Q: The target is ribosomal protein L5 from Candidatus Micrarchaeum acidiphilum ARMAN-2, and the binder is a 93-residue minibinder.

Target sequence: MAAKKDKQKNHMRDIRVDKLVLNIGTGSESQPQENAKRLLTLITGRKPADSIAKRRNPTFKISKGNKIGAFVTIRGSAADELFKKLAGAVDNKVKESSLTNNTLNFGIKEYIDISGIKYDPKIGMLGMNVNVAFRRRGGARVAIKKRANGRIKASHKIIGPKELEEMLKEKYNIQVGAVQ

Starting design: DEELSQEEMEELFEILAPKVPRPNPKYEFEFNLLLQYFGLSPDSPQARVMGYYLSQRGDRYNFLNEDGSPNYDDIMRFLDEFIRSVREYARSQ

How does this design sit on the target?

A: Every structure and binding outcome here is a computed prediction, with no measurement behind it. The binder's helix 2 lies across target strands around Asn23, Gly25 and Asn129. Its helix 4 runs past target Ser51 and along the loop from Lys54 to Phe60, while a binder loop reaches target Lys19 and Asn131. Each mutant is made from the running best, initially this design, and compared with it.

Q: How does the mutant with Q6E in helix 1 and L64E in a loop fare?

A: It ranks lower. Binder Gln6 hydrogen-bonds to the backbone of target Pro58, and binder Leu64 rests against target Asn105 and Asn131. With two glutamates, the binder has no reliable placement. The added negative charge may be unwelcome, but neither change can be singled out.

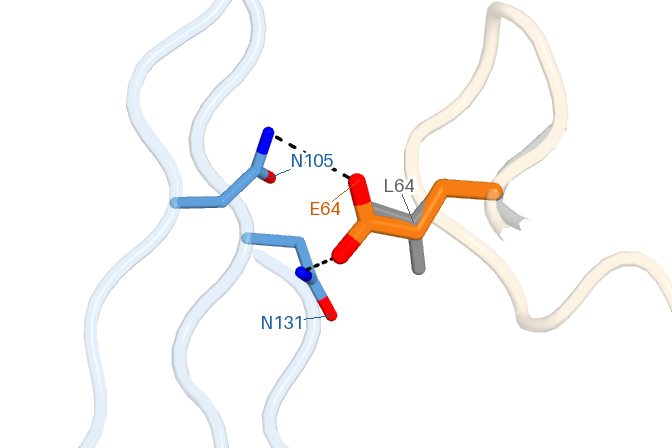
L64E is shown with target Asn105 and Asn131, with the old side chain in gray, the new one in orange and target residues in blue. In every panel, a dashed line is a polar contact in that particular model; a bond that most other predictions lack is treated as absent in the text.

Q: What does Y37R do in helix 2?

A: The modelled interface deteriorates sharply. Binder Tyr37 hydrogen-bonds to target Asn23 and lies against Gly25 and Ile68, whereas the arginine mutant cannot be positioned with confidence. A flexible, charged side chain is probably a poor substitute for a flat ring on this uncharged patch.

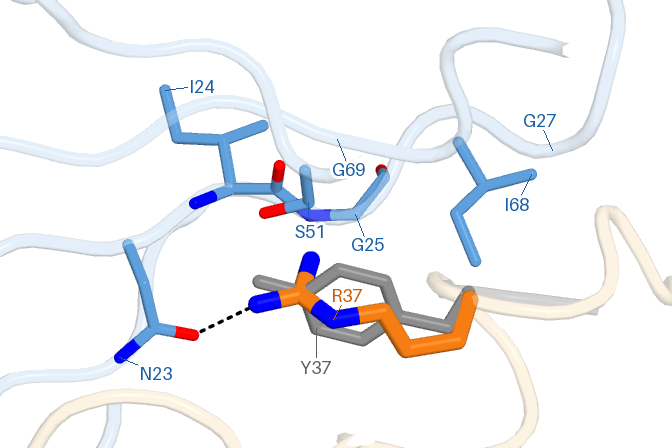
Y37R is shown among target residues including Asn23, Gly25 and Ile68.

Q: And D67Y, in a binder loop?

A: It is predicted to be neutral. Binder Asp67 touches target Lys19. Tyrosine keeps that contact, hydrogen-bonds to Lys19 through its backbone and reaches target Ile144. The extra contacts bring no gain, so the running best stays.

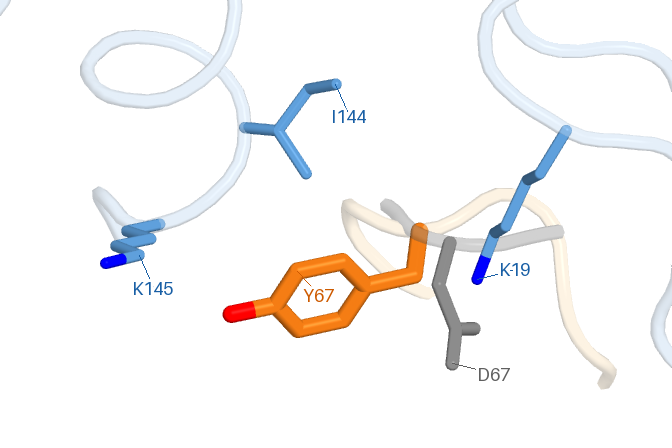
D67Y is shown with target Lys19, Ile144 and Lys145.

Q: What about R87P in helix 4?

A: The mutant ranks about the same. Binder Arg87 only grazes target Thr59, and proline makes no lasting contact. The salt bridge from binder Asp80 to target Arg55 also disappears, suggesting that it is dispensable.

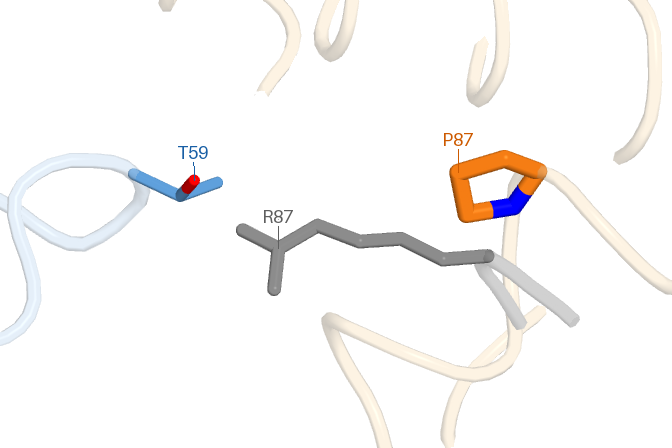
R87P is shown with target Thr59.

Q: Suppose Y37N in helix 2 is combined with D80V in helix 4?

A: The pair is predicted to impair binding, and the binder's position becomes uncertain. Asparagine lacks the ring that binder Tyr37 lays on target Gly25 and Ile68. Valine cannot reproduce binder Asp80's salt bridge to target Arg55 or its hydrogen bond to Asn57. Losing the ring is a plausible cause, given Y37R, though this mutant does not isolate it.

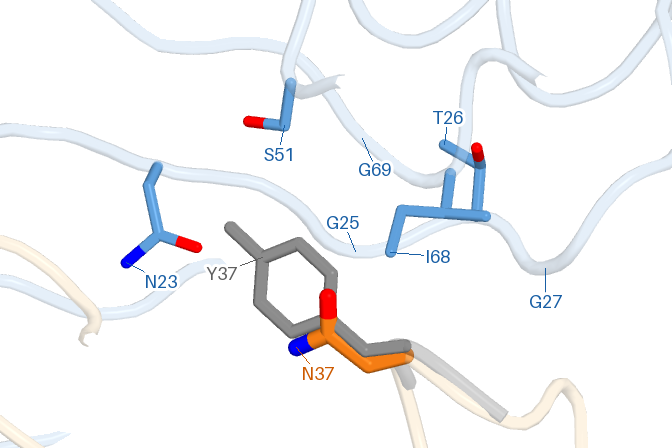
Y37N is shown among target residues including Asn23, Gly25 and Ile68.

Q: How does the loop change L64A compare?

A: The ranking hardly moves. Alanine only brushes target Asn105 and Asn131, where leucine makes fuller contact, and binder Gln6 now leans against target Pro58. Leucine's bulk appears unnecessary, so its loss alone is unlikely to explain the earlier glutamate pair.

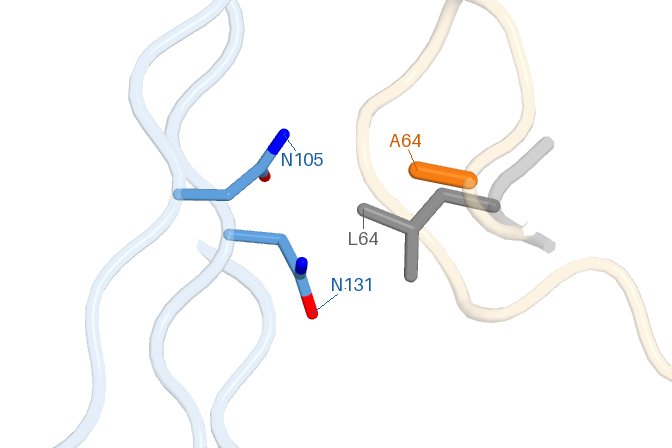
L64A is shown with target Asn105 and Asn131.

Q: What happens with R87V in helix 4?

A: It is predicted to be neutral. Arginine's faint contact with target Thr59 gives way to no steady contact. With proline tolerated too, this position seems to lie outside the working interface.

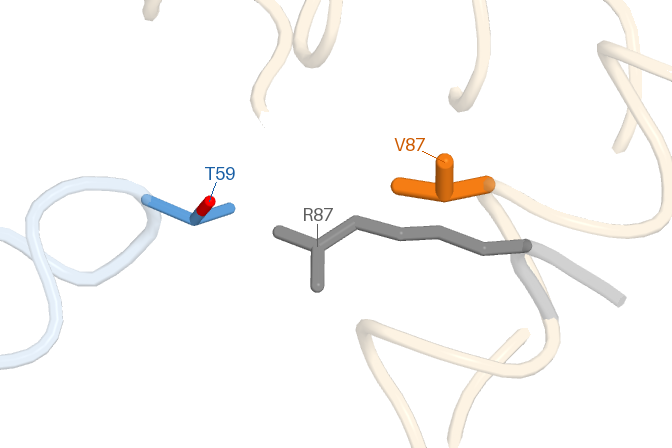
R87V is shown with target Thr59.

Q: And E28L in helix 2?

A: That change is predicted to be deleterious. Binder Glu28 forms a salt bridge with target Lys95, and with leucine the model finds no dependable arrangement. A hydrocarbon side chain cannot balance the lysine's charge, which probably accounts for the drop.

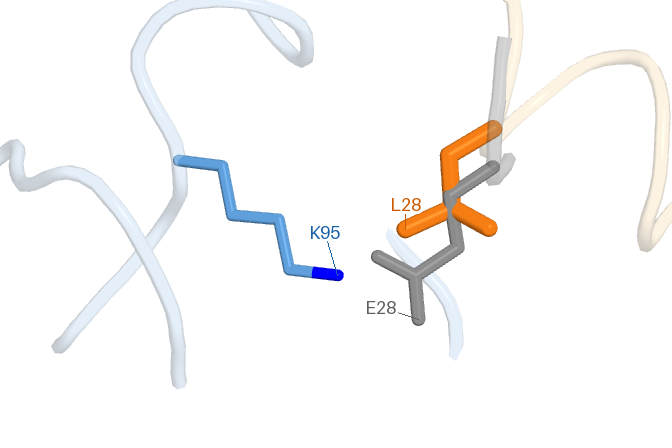
E28L is shown with target Lys95.

Q: What comes of F13Y in helix 1 together with L33V in helix 2?

A: The mutant ranks far lower, and how it would dock is unclear. Binder Phe13 lightly touches target Thr59 and Phe60, while binder Leu33 sits against target Asn129. Tyrosine adds a hydroxyl that may not fit, and valine is shorter and less favorable in a helix. Either or both could be responsible.

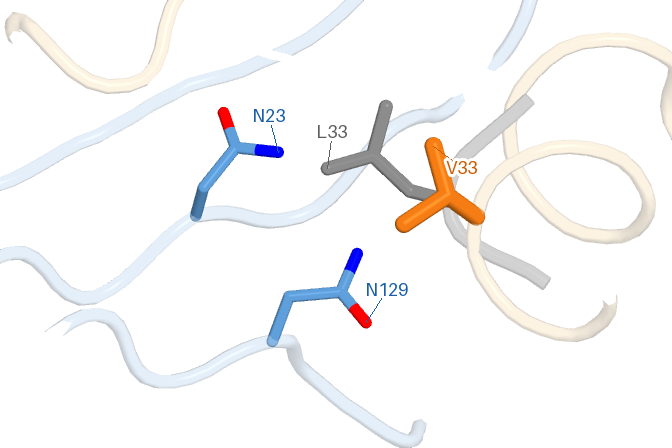
L33V is shown with target Asn23 and Asn129.

Q: What is the effect of Q36S in helix 2?

A: The modelled interface deteriorates. Binder Gln36 lies against target Gly25 and hydrogen-bonds to Asn129 and to the backbones of Gly25 and Gly127. Its own backbone bonds to that of target Thr26 and Gly27. Serine is probably too short to span this network, though the mutant's placement is too uncertain to show what survives.

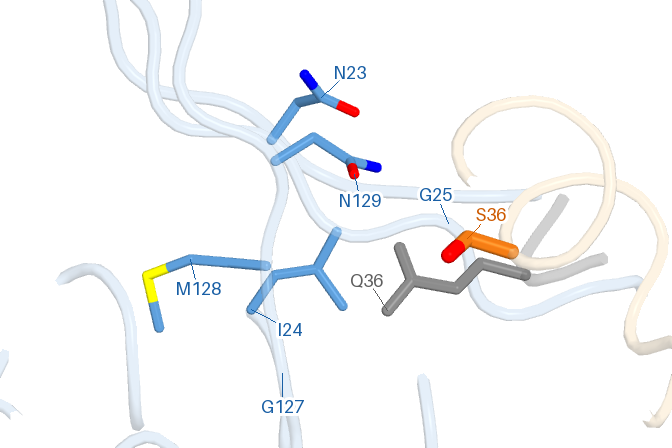
Q36S is shown among target residues including Gly25, Gly127 and Asn129.

Q: How about D80Q in helix 4?

A: Predicted binding is essentially unchanged. Binder Asp80's salt bridge to target Arg55 and hydrogen bond to Asn57 give way to glutamine hydrogen-bonding with Arg55. A neutral polar group apparently serves as well as a charge here.

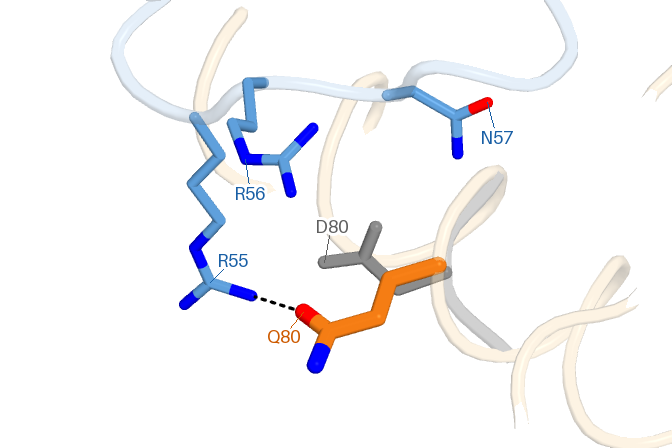
D80Q is shown with target Arg55, Arg56 and Asn57.

Q: What do F29S and L33N, both in helix 2, do together?

A: They are predicted to impair binding, and no trustworthy arrangement emerges. Binder Phe29 covers target Asn105, Phe106 and Asn129, and binder Leu33 also meets Asn129. Smaller polar side chains probably cover this strand surface poorly, although their separate effects are unknown.

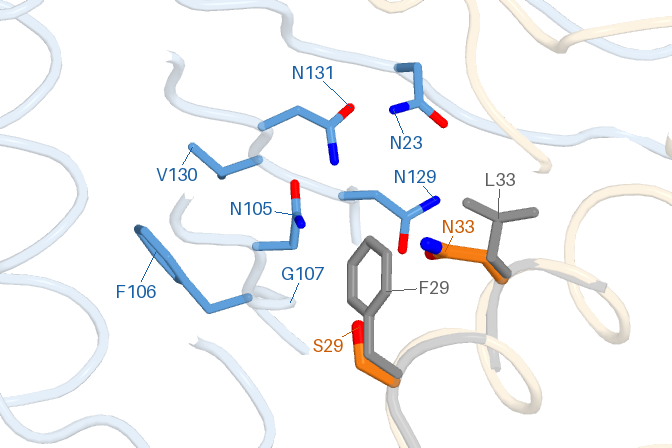
F29S and L33N are overlaid on the earlier design's pose, near target residues including Asn105, Phe106 and Asn129.

Q: And L33M in helix 2 with Q46P in helix 3?

A: This mutant ranks higher and becomes the running best. Methionine keeps leucine's contact with target Asn129, and proline keeps glutamine's with target Phe60. Elsewhere, binder Met9 gains contact with target Thr59, while binder Leu64 leaves Asn105. Flexible methionine may fit better, or nonpolar proline may suit the aromatic ring, but the similar contacts do not settle which. Both changes carry forward.

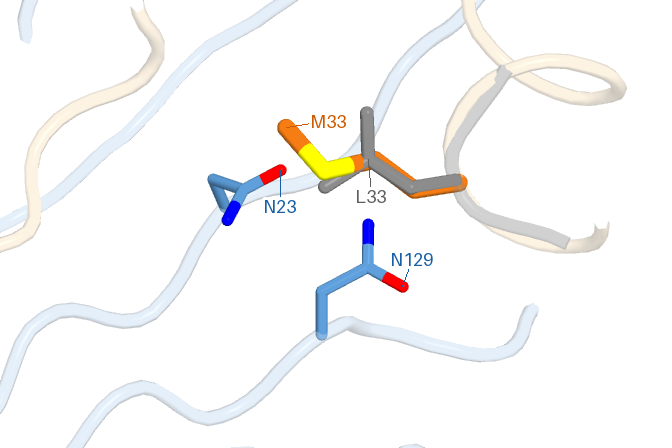
L33M is shown with target Asn23 and Asn129.

Q: How does the loop change D67T fare?

A: It ranks level with the running best and is not kept. Binder Asp67 now only skims target Lys19 and Val21. Threonine hydrogen-bonds to Lys19 through side chain and backbone, and binder Ser69 bonds to it too. Meanwhile, binder Gln6 loses its bond to target Pro58, binder Gln36 its bond to target Gly127, and binder Leu64 its contact with target Asn131. Gains and losses may cancel.

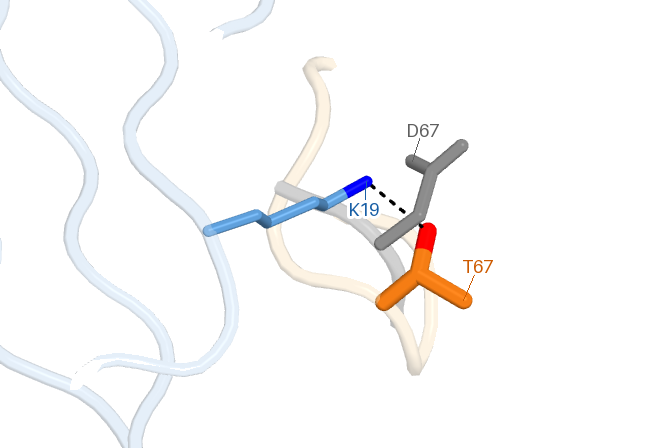
D67T is shown with target Lys19.

Q: What about E28K with Y37H, both in helix 2?

A: The combination is predicted to be deleterious. Binder Lys28 puts a positive charge near target Lys95, replacing the salt bridge. Binder His37 still meets target Gly25 and Ile68 and gains a backbone bond to Gly27, but lacks tyrosine's hydrogen bond to Asn23. Binder Tyr72 also gains contact with target Ile68. Repulsion and the missing bond are both plausible causes, consistent with the earlier mutants at these positions.

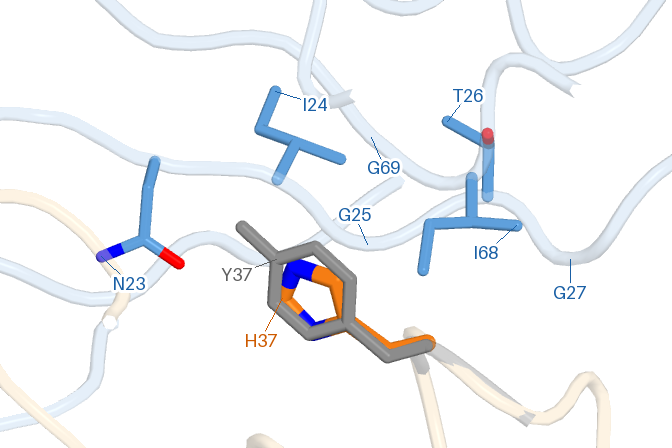
Y37H is shown among target residues including Asn23, Gly25, Gly27 and Ile68.

Q: What does Q36S do in helix 2 of the current running best?

A: It ranks lower here too. Serine keeps glutamine's contact and hydrogen bond with target Gly25, along with the backbone bonds to Thr26 and Gly27. It loses the bonds to target Gly127 and Asn129, which supports the inference that length matters.

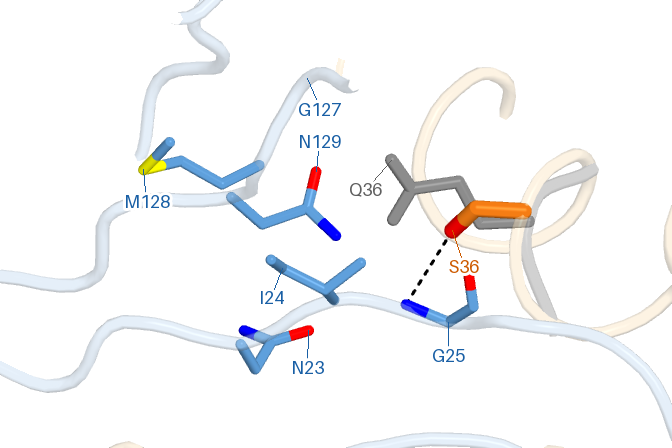
Q36S is shown with nearby target residues including Gly25, Gly127 and Asn129.

Q: And Y72M in helix 4?

A: The modelled interface improves greatly, making this the running best. Binder Tyr72 touches and hydrogen-bonds to target Ser51. Methionine gives up the bond but nestles against Ser51, Ile52 and Ile68. Binder Tyr37 now takes over hydrogen bonding to Ser51, and lies against both it and target Gly69. A flexible nonpolar chain probably suits the isoleucines and leaves Tyr37 room to settle.

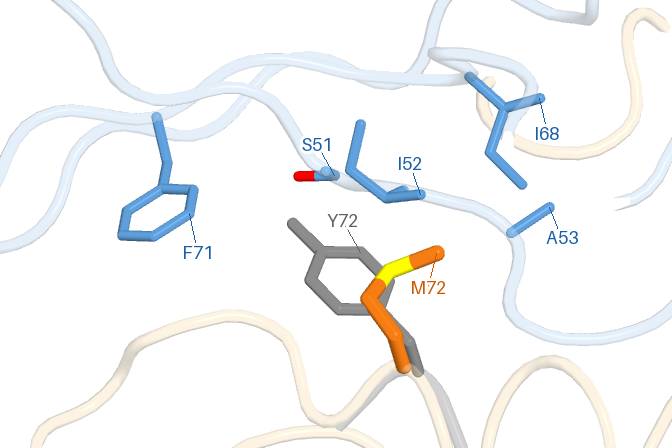
Y72M is shown with target Ser51, Ile52, Ala53, Ile68 and Phe71.

Q: What does F13S do in helix 1?

A: It is predicted to improve binding and is kept. Binder Phe13 by now rests on target Phe60, whereas serine has no steady target contact. New contacts appear elsewhere: binder Leu4's backbone bonds to target Thr59, binder Gln6 bonds to target Lys61, and binder Met76 meets target Ile62. Binder Pro46, Asp67 and Asp73 lose contact with target Phe60, Lys19 and Lys54, respectively. Removing the ring may let helix 1 settle against the target loop.

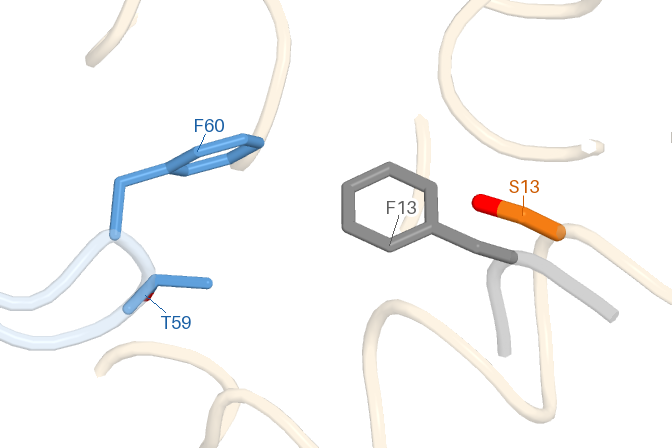
F13S is shown with target Thr59 and Phe60.

Q: Which design is best overall?

A: The one carrying F13S, L33M, Q46P and Y72M. It ranks far higher than the start, and its interface is predicted with confidence.

Final design: DEELSQEEMEELSEILAPKVPRPNPKYEFEFNMLLQYFGLSPDSPPARVMGYYLSQRGDRYNFLNEDGSPNMDDIMRFLDEFIRSVREYARSQ

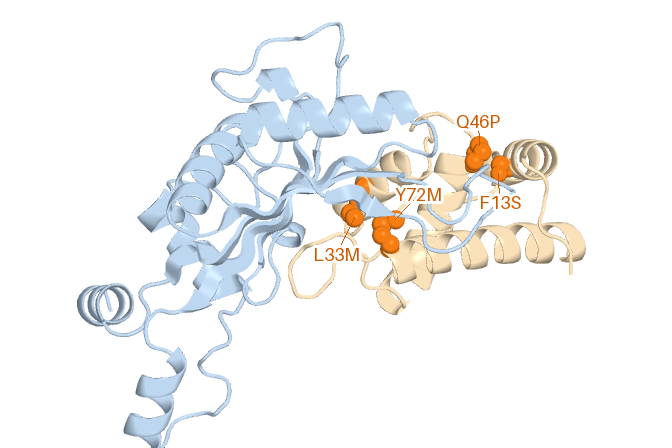
The whole final complex shows the target in pale blue, the binder in pale orange and the side chains that differ from the start as orange spheres.

Q: What does this target want from a binder?

A: The predictions favor an interface anchored by helix 2. They favor an acid at binder position 28 facing target Lys95, glutamine at 36 spanning target Gly25, Gly127 and Asn129, and tyrosine at 37 covering target Gly25 and Ile68 while bonding to Asn23 and Ser51. Large nonpolar residues at binder positions 29 and 33 appear to suit the surface around target Asn129, though that evidence, like the case for Pro46, comes from paired changes.

They also favor methionine at binder position 72, against target Ile52 and Ile68, and a small residue such as serine at 13. Binder Phe38, Leu40, Leu79 and Ile83 surround target Phe60 in the final model, but are untested.

The changes to avoid are removing the charge at 28, shortening 36 and replacing the tyrosine at 37, especially with arginine. Binder positions 67 and 87 look permissive, 64 accepts alanine and 80 accepts glutamine, while extra contacts around target Lys19 bring no net predicted benefit.